# Side-chain replacements in a minibinder against dihydroneopterin aldolase

The target is dihydroneopterin aldolase from Pseudomonadota.

Target sequence: MAPDLARRIFIRDFRLQVSIGIHDFEKEGPQTVVVNVDLLLAPADKAHNDRIANVLNYDTVHDGITALAKSRHFNLQETLVDAIIDLCLAQPGVIEARVSTEKPDVYKDCRVGYEAVRRR

Starting binder sequence: SRLSIEEYFERAEEQAERFGVSESVELAFGFLALIYAKPDGNEELEEEAFENFRELVRGEVSEEILEEMRRWLREKVARR

Predicted structure:
């Protein structure tokens, strides 16, 4: 059925320099964090979809994450992820946000991180 | 001249701090300001975003403060 079409927007492998971590050495300079975002969009009529696509495009999310990353030190990845989810769910037409962060430099043989999903 | 995205975010956080709200509300207000700062802004979409913010902070922020927040966004941030 056409009404069941799920529509999403995403940001993949967004690399940022973030002040993050609880150790004293982590507070001396930023670390590379990789952010992934997946947003589920609400169903809407065609006119609403055209306006939402212009507002909900990835630019506002990308710019908000950039501003957030520059704004403060984060002790935990969980706090950063929760803030990004708040940003995403504030966007008109977003009904679910899946967000992850990872620190690619912790281990040589894997990437580790945190992911959360929240629905409106 | 026009402010950077980061400056709009920072000004909104500072304004929210003056209302005495939590850090999570300050961050949410900063993000809301970015939606209002878009040069191709739309009042209908701005109001929808504000209502999403109201729901996010429900029970934490009084209606009086919410109306002051809405007024500040319209007067100090909105591009039109």
């Amino acid at each position: 059925m056409a009404p069941d079409l799920a529509r999403r927007i995403f940001i993949r492998d967004f690399r940022l320099q973030v002040s993050i971590g609880i150790h004293d050495f982590e507070k001396e300079g930023p670390q590379t964090v990789v952010v992934n975002v997946d947003l589920l969009l609400a169903p809407a009529d065609k006119a609403h979809n055209d306006r939402i696509a212009n507002v909900l495009n990835y630019d506002t999310v990308h710019d908000g994450i950039t501003a957030l990353a520059k704004s403060r030190h984060f002790n935990l990845q969980e706090t950063l992820v929760d803030a990004i989810i708040d940003l995403c769910l504030a966007q008109p037409g977003v009904i679910e946000a899946r967000v992850s962060t990872e620190k690619p430099d912790v281990y040589k043989d894997c990437r580790v991180g945190y992911e959360a999903v929240r629905r409106r | 001249s026009r402010l950077s995205i980061e400056e709009y975010f920072e000004r909104a956080e500072e304004q929210a701090e003056r209302f005495g709200v939590s850090e999570s509300v300050e961050l949410a207000f900063g993000f809301l300001a970015l939606i209002y700062a878009k040069p191709d802004g739309n009042e209908e979409l701005e109001e929808e975003a504000f209502e999403n913010f109201r729901e996010l902070v429900r029970g934490e922020v009084s209606e009086e403060i919410l109306e002051e927040m809405r007024r500040w966004l319209r007067e100090k941030v909105a591009r039109r």

All structures and effects described here are computed predictions, and binding has not been measured.

## Helix 3 and the end of helix 2

The first variant makes the replacement E48D in the starting binder, the initial parent sequence, where E48 lies against target P92. The change is predicted to be deleterious. No reliable binding pose emerges, perhaps because aspartate is too short to cover the proline ring.

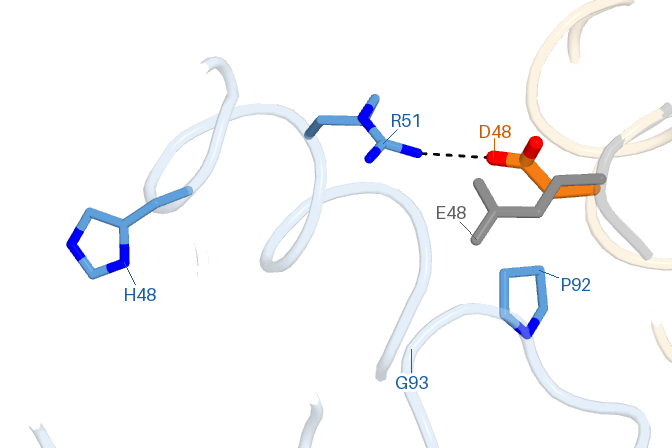
Binder E48D near target H48, R51 and P92, with the old side chain gray, the new one orange and target residues blue. Here and below, any dashes link polar atoms that lie close in one sampled model; the text goes by what most predictions agree on, which may be fewer bonds.

E48R exchanges the same glutamate, beside target P92, for arginine. This too is predicted to be deleterious. The binder's placement is again uncertain, suggesting that length alone is not enough here.

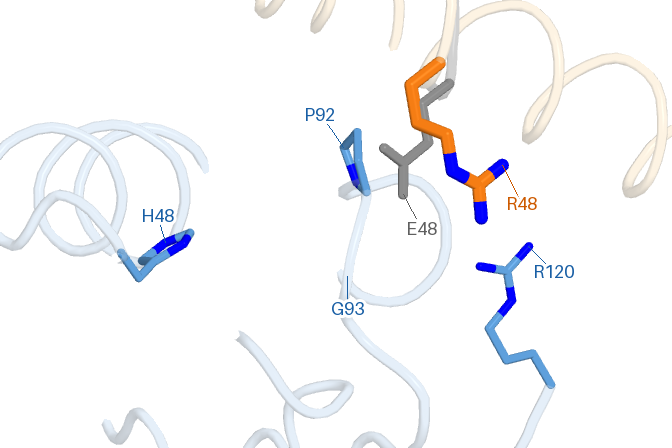
Binder E48R with target H48, P92 and R120.

P39A replaces a helix 2 proline that has no consistent target contact. It is predicted to be beneficial and enters the parent sequence. A39 only grazes target N54 and V55, but binder I35 gains target V55 and binder K38 gains target T60 and D63, while binder I5 leaves D63. Removing proline may let the helix form more regularly and settle against the target.

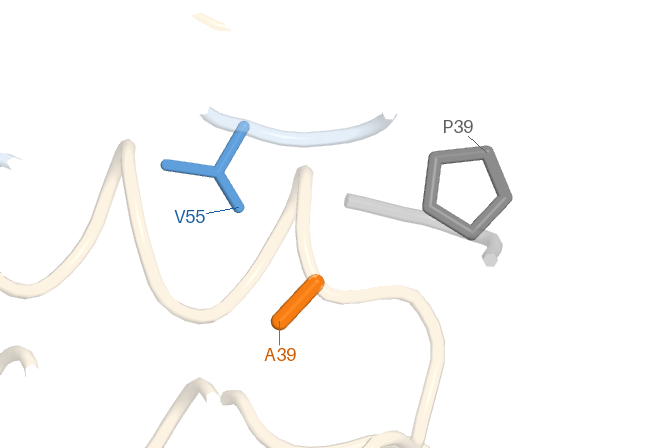
Binder P39A near target V55, with the old binder superimposed on the new pose.

F31A and N52Q are introduced together. Binder F31 rests on target T60, G64, L87, A90 and Q91, while binder N52 hydrogen-bonds to target R120 and the backbone of A90 and Q91. The predicted effect is deleterious. A31 retains only L87, and Q52 keeps R120 but shifts its backbone bonds to target Q91 and G93. Either lost packing or altered bonding could be responsible.

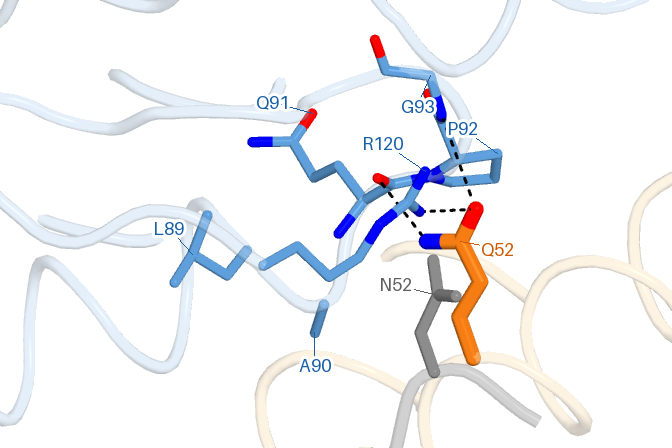
Binder N52Q with target A90, Q91, G93 and R120.

## Helix 3 and its preceding loop

A49M enlarges a binder residue that touches target P92. The replacement is predicted to be neutral and is not retained. Methionine meets the same proline and finds no new partner, while binder I35 loses its packing with target A90 and Q91.

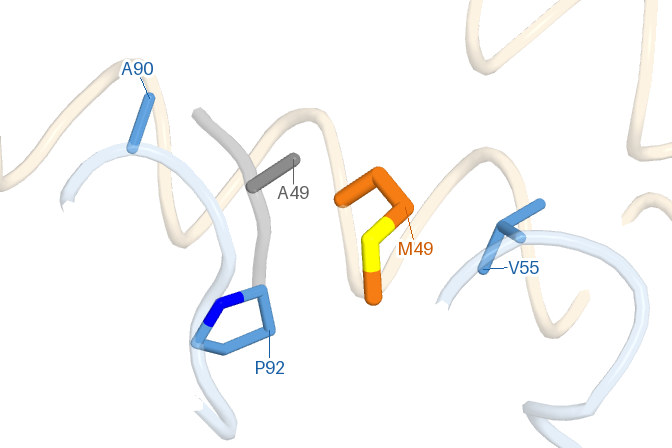
Binder A49M with target V55, A90 and P92.

E44W removes a glutamate that forms a salt bridge with target R51. The prediction is neutral, so E44 stays. Tryptophan lies against target H48 and I52, and this packing may roughly offset the lost charge pair.

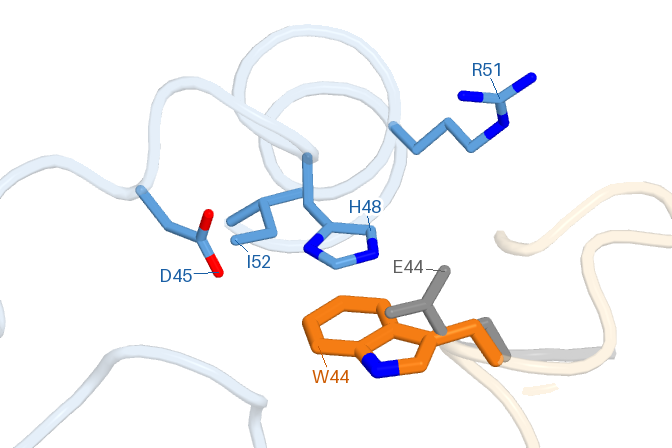
Binder E44W with target H48, R51 and I52.

N42D alters a loop residue that only brushes target R51. It is predicted to make little difference and is not kept. Aspartate makes fuller contact with R51 but forms no salt bridge, which may explain why the complementary charge adds little.

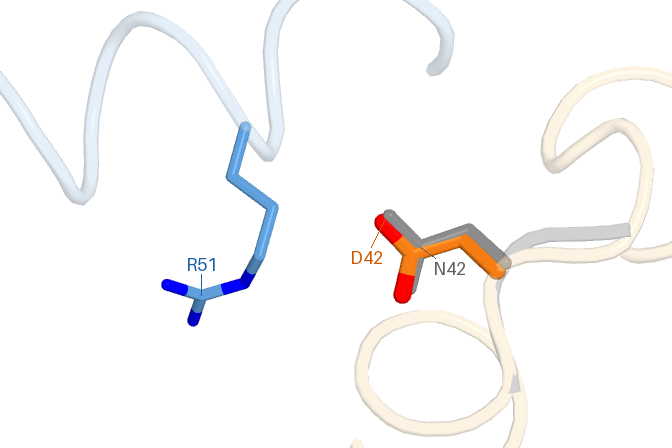
Binder N42D beside target R51.

## Helices 2 and 3 around target L87 and A90

F31A and I35A trim neighboring hydrophobic residues on helix 2. Both touch target A90 and Q91, with F31 also covering target T60, G64 and L87, and I35 reaching target V55. The pair is predicted to be deleterious. A31 keeps only L87 and A35 scarcely reaches the target, probably leaving this patch underfilled.

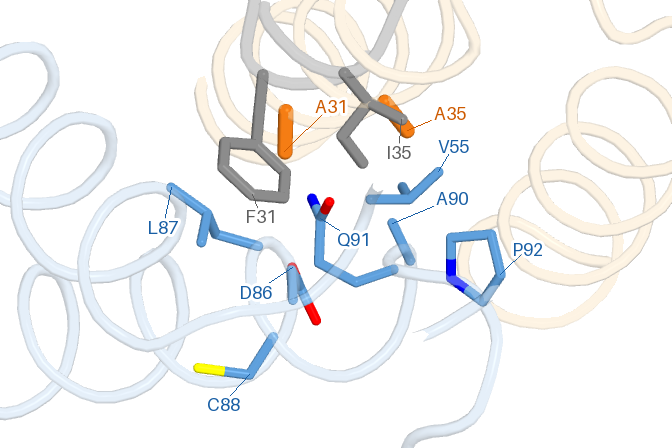
Binder F31A and I35A with target V55, L87, A90 and Q91.

N52G is paired with L56E, replacing the asparagine bonded to target A90, Q91 and R120 and a leucine lying on target D86, L89 and A90. This variant is also predicted to be deleterious. G52 has no lasting contact, and E56 puts a negative charge near D86. Lost hydrogen bonds, repulsion and glycine's weak helix preference may all contribute.

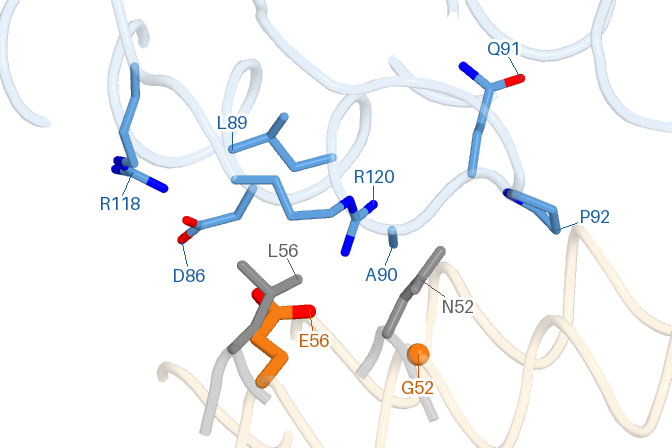
Binder L56E and N52G with target D86, L89, A90 and R120.

F31S with N52G removes both the ring spanning target T60, G64, L87, A90 and Q91 and the amide bonded to target A90, Q91 and R120. A deleterious effect is predicted. S31 touches only L87, and G52 makes marginal contact with R120. Both sites give up interactions, so the cost cannot be assigned to either alone.

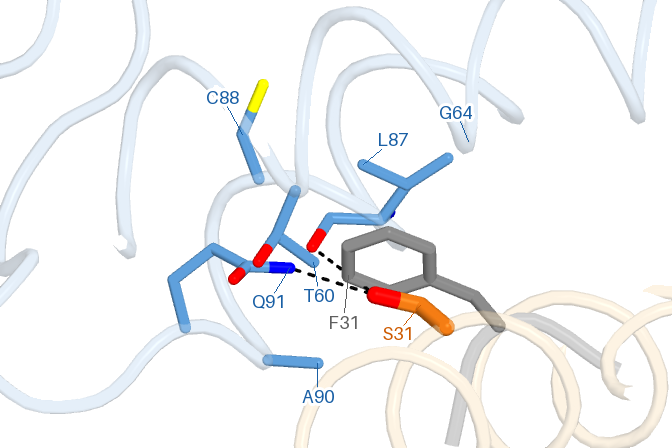
Binder F31S with target T60, G64, L87 and Q91.

## The target-facing side of helix 2

L27T is combined with F31A. Binder L27 contacts target L68 and R72, one helical turn from the broad F31 contact around target L87. The combination is predicted to be beneficial, and both replacements join the parent sequence. T27 keeps L68 and hydrogen-bonds to R72, while A31 again touches only L87. Because the earlier F31A combinations fare worse, the threonine hydroxyl is a plausible source of the gain, although neither replacement is tested alone.

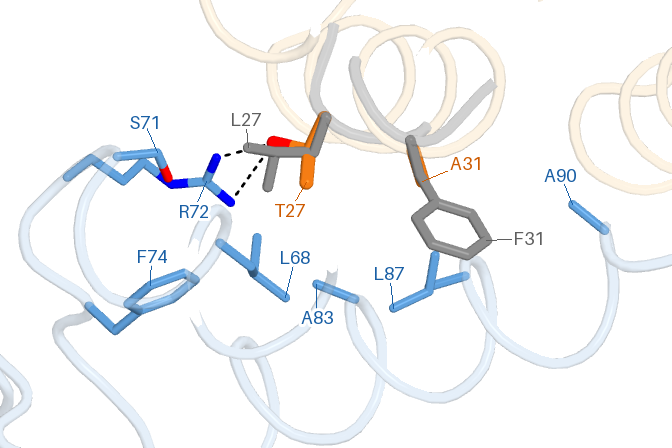
Binder L27T and F31A with target L68, R72 and L87.

L34K puts lysine in place of a leucine seated on target G64. It is predicted to be strongly deleterious, and the complex has no dependable pose. Glycine leaves a flat patch of helix exposed, and covering it probably suits leucine far better than a charged group that needs water.

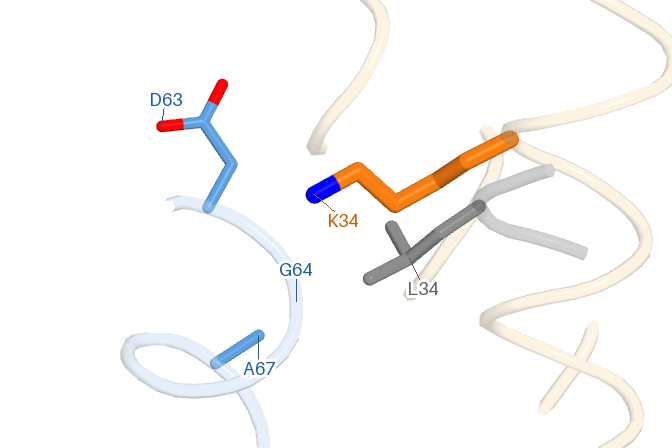
Binder L34K with target D63, G64 and A67.

I35K replaces the adjacent isoleucine, which touches target A90 and Q91. Here too the prediction is strongly deleterious. With no trustworthy placement there are no new contacts to interpret, but burying an unpaired charge is a likely penalty.

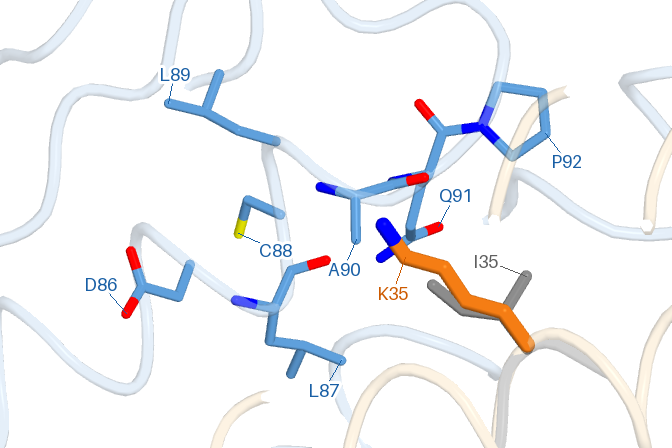
Binder I35K superimposed on the parent's pose, near target L87, A90 and Q91.

## Contacts around target H48, V55 and T60

E48F replaces the glutamate that, in the current parent sequence, hydrogen-bonds to target H48 and touches target P92. The replacement is predicted to be beneficial and is carried forward. Phenylalanine fits against target H48, R51, I52 and P92. Elsewhere, binder S24 gains a hydrogen bond to target D86, and binder E23 loses its salt bridge with target R72. A broad, uncharged ring probably covers the site better than glutamate, aspartate or arginine.

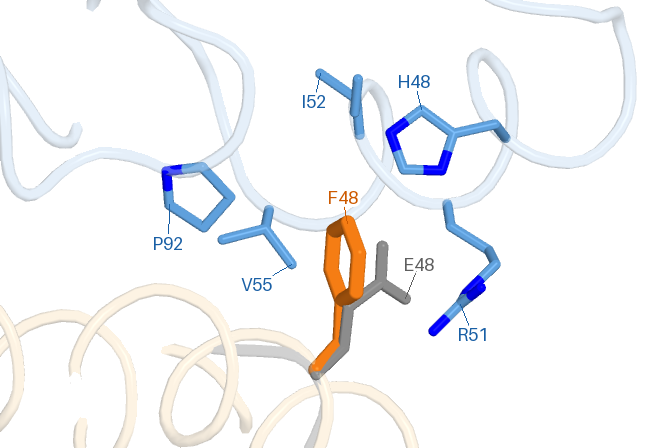
Binder E48F with target H48, R51, I52 and P92, with the old binder superimposed on the new pose.

A31Q lengthens a residue whose only partner is target L87. The effect is predicted to be neutral, and alanine remains. Glutamine keeps L87, reaches target A90, and hydrogen-bonds to target Q91 and the T60 backbone. These bonds may merely repay the cost of taking the amide out of water.

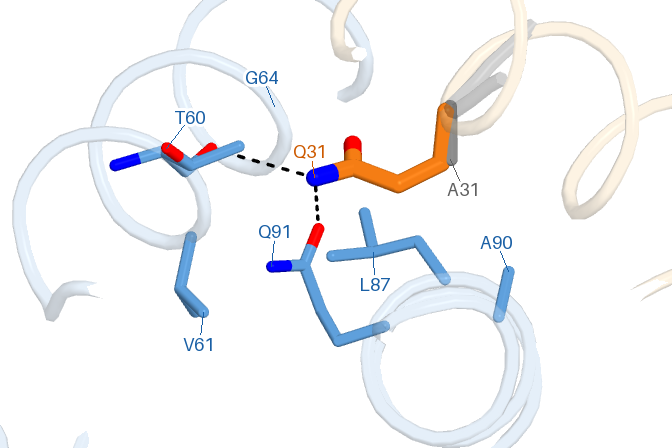
Binder A31Q with target T60, L87, A90 and Q91.

L45N replaces a leucine resting on target N54 and V55. No appreciable change is predicted, and the parent sequence keeps leucine. Asparagine still touches V55, suggesting that the N54 contact matters little.

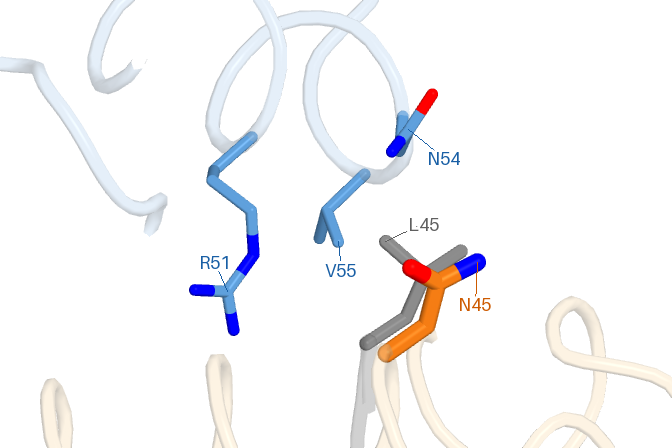
Binder L45N with target R51, N54 and V55.

K38A and F48Y are made together. Binder K38 touches target T60 and forms a salt bridge with target D63, while binder F48 contacts target H48, R51, I52 and P92. The variant is predicted to be deleterious. A38 loses the salt bridge and hardly reaches T60. Y48 keeps the ring's partners except R51, which now pairs with binder E44. The lost D63 pairing is a plausible cause, but an effect of the tyrosine hydroxyl cannot be excluded.

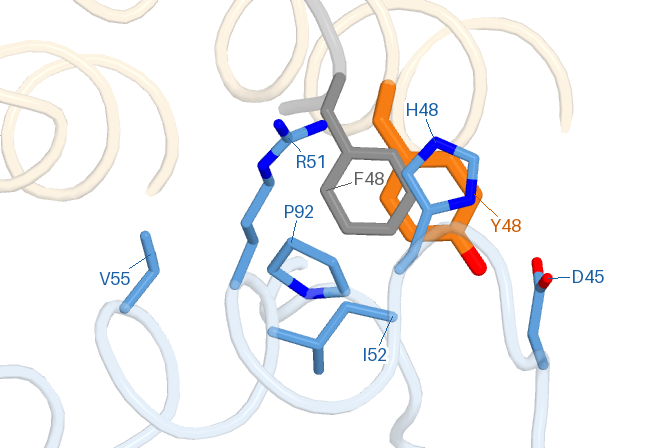
Binder F48Y with target H48, R51, I52 and P92.

## The whole interface

The best design carries L27T, F31A, P39A and E48F. It is predicted to be far better than the starting binder, and its interface is modelled with confidence.

Final binder sequence: SRLSIEEYFERAEEQAERFGVSESVETAFGALALIYAKADGNEELEEFAFENFRELVRGEVSEEILEEMRRWLREKVARR

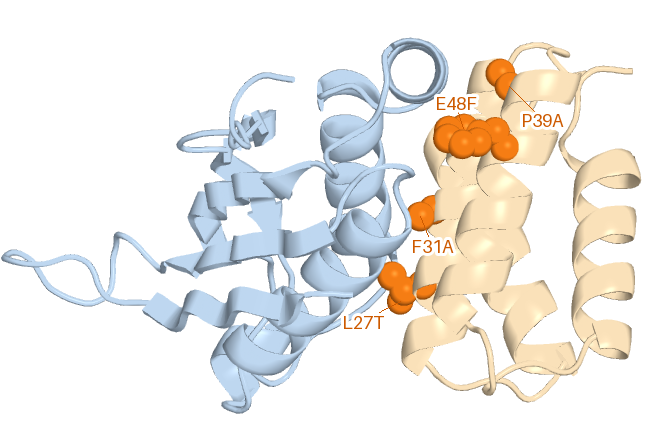
The final complex, with the target pale blue, the binder pale orange and side chains that differ from the start as orange spheres.

The predictions favor a binder with nonpolar contacts flanked by polar ones. They prefer phenylalanine at position 48 against target H48, R51, I52 and P92, hydrophobic residues at 34 and 35, and alanine over proline at 39. Threonine at 27, bonded to target R72, is favored together with alanine at 31, where glutamine serves about equally well. Paired replacements give less direct support for keeping binder N52 at target A90 and R120, binder L56 on target L89 and A90, and binder K38 beside target D63. On helix 1, binder E6 and E13 pair with target K70 and R72, and binder F9 covers target A67, L68 and L87, though none of these positions is varied.

Binder positions 42, 44, 45 and 49 tolerate the replacements tried without gain. The predictions weigh most heavily against lysine at 34 or 35. They also disfavor aspartate or arginine at 48 and shrinking 31 and 35 together.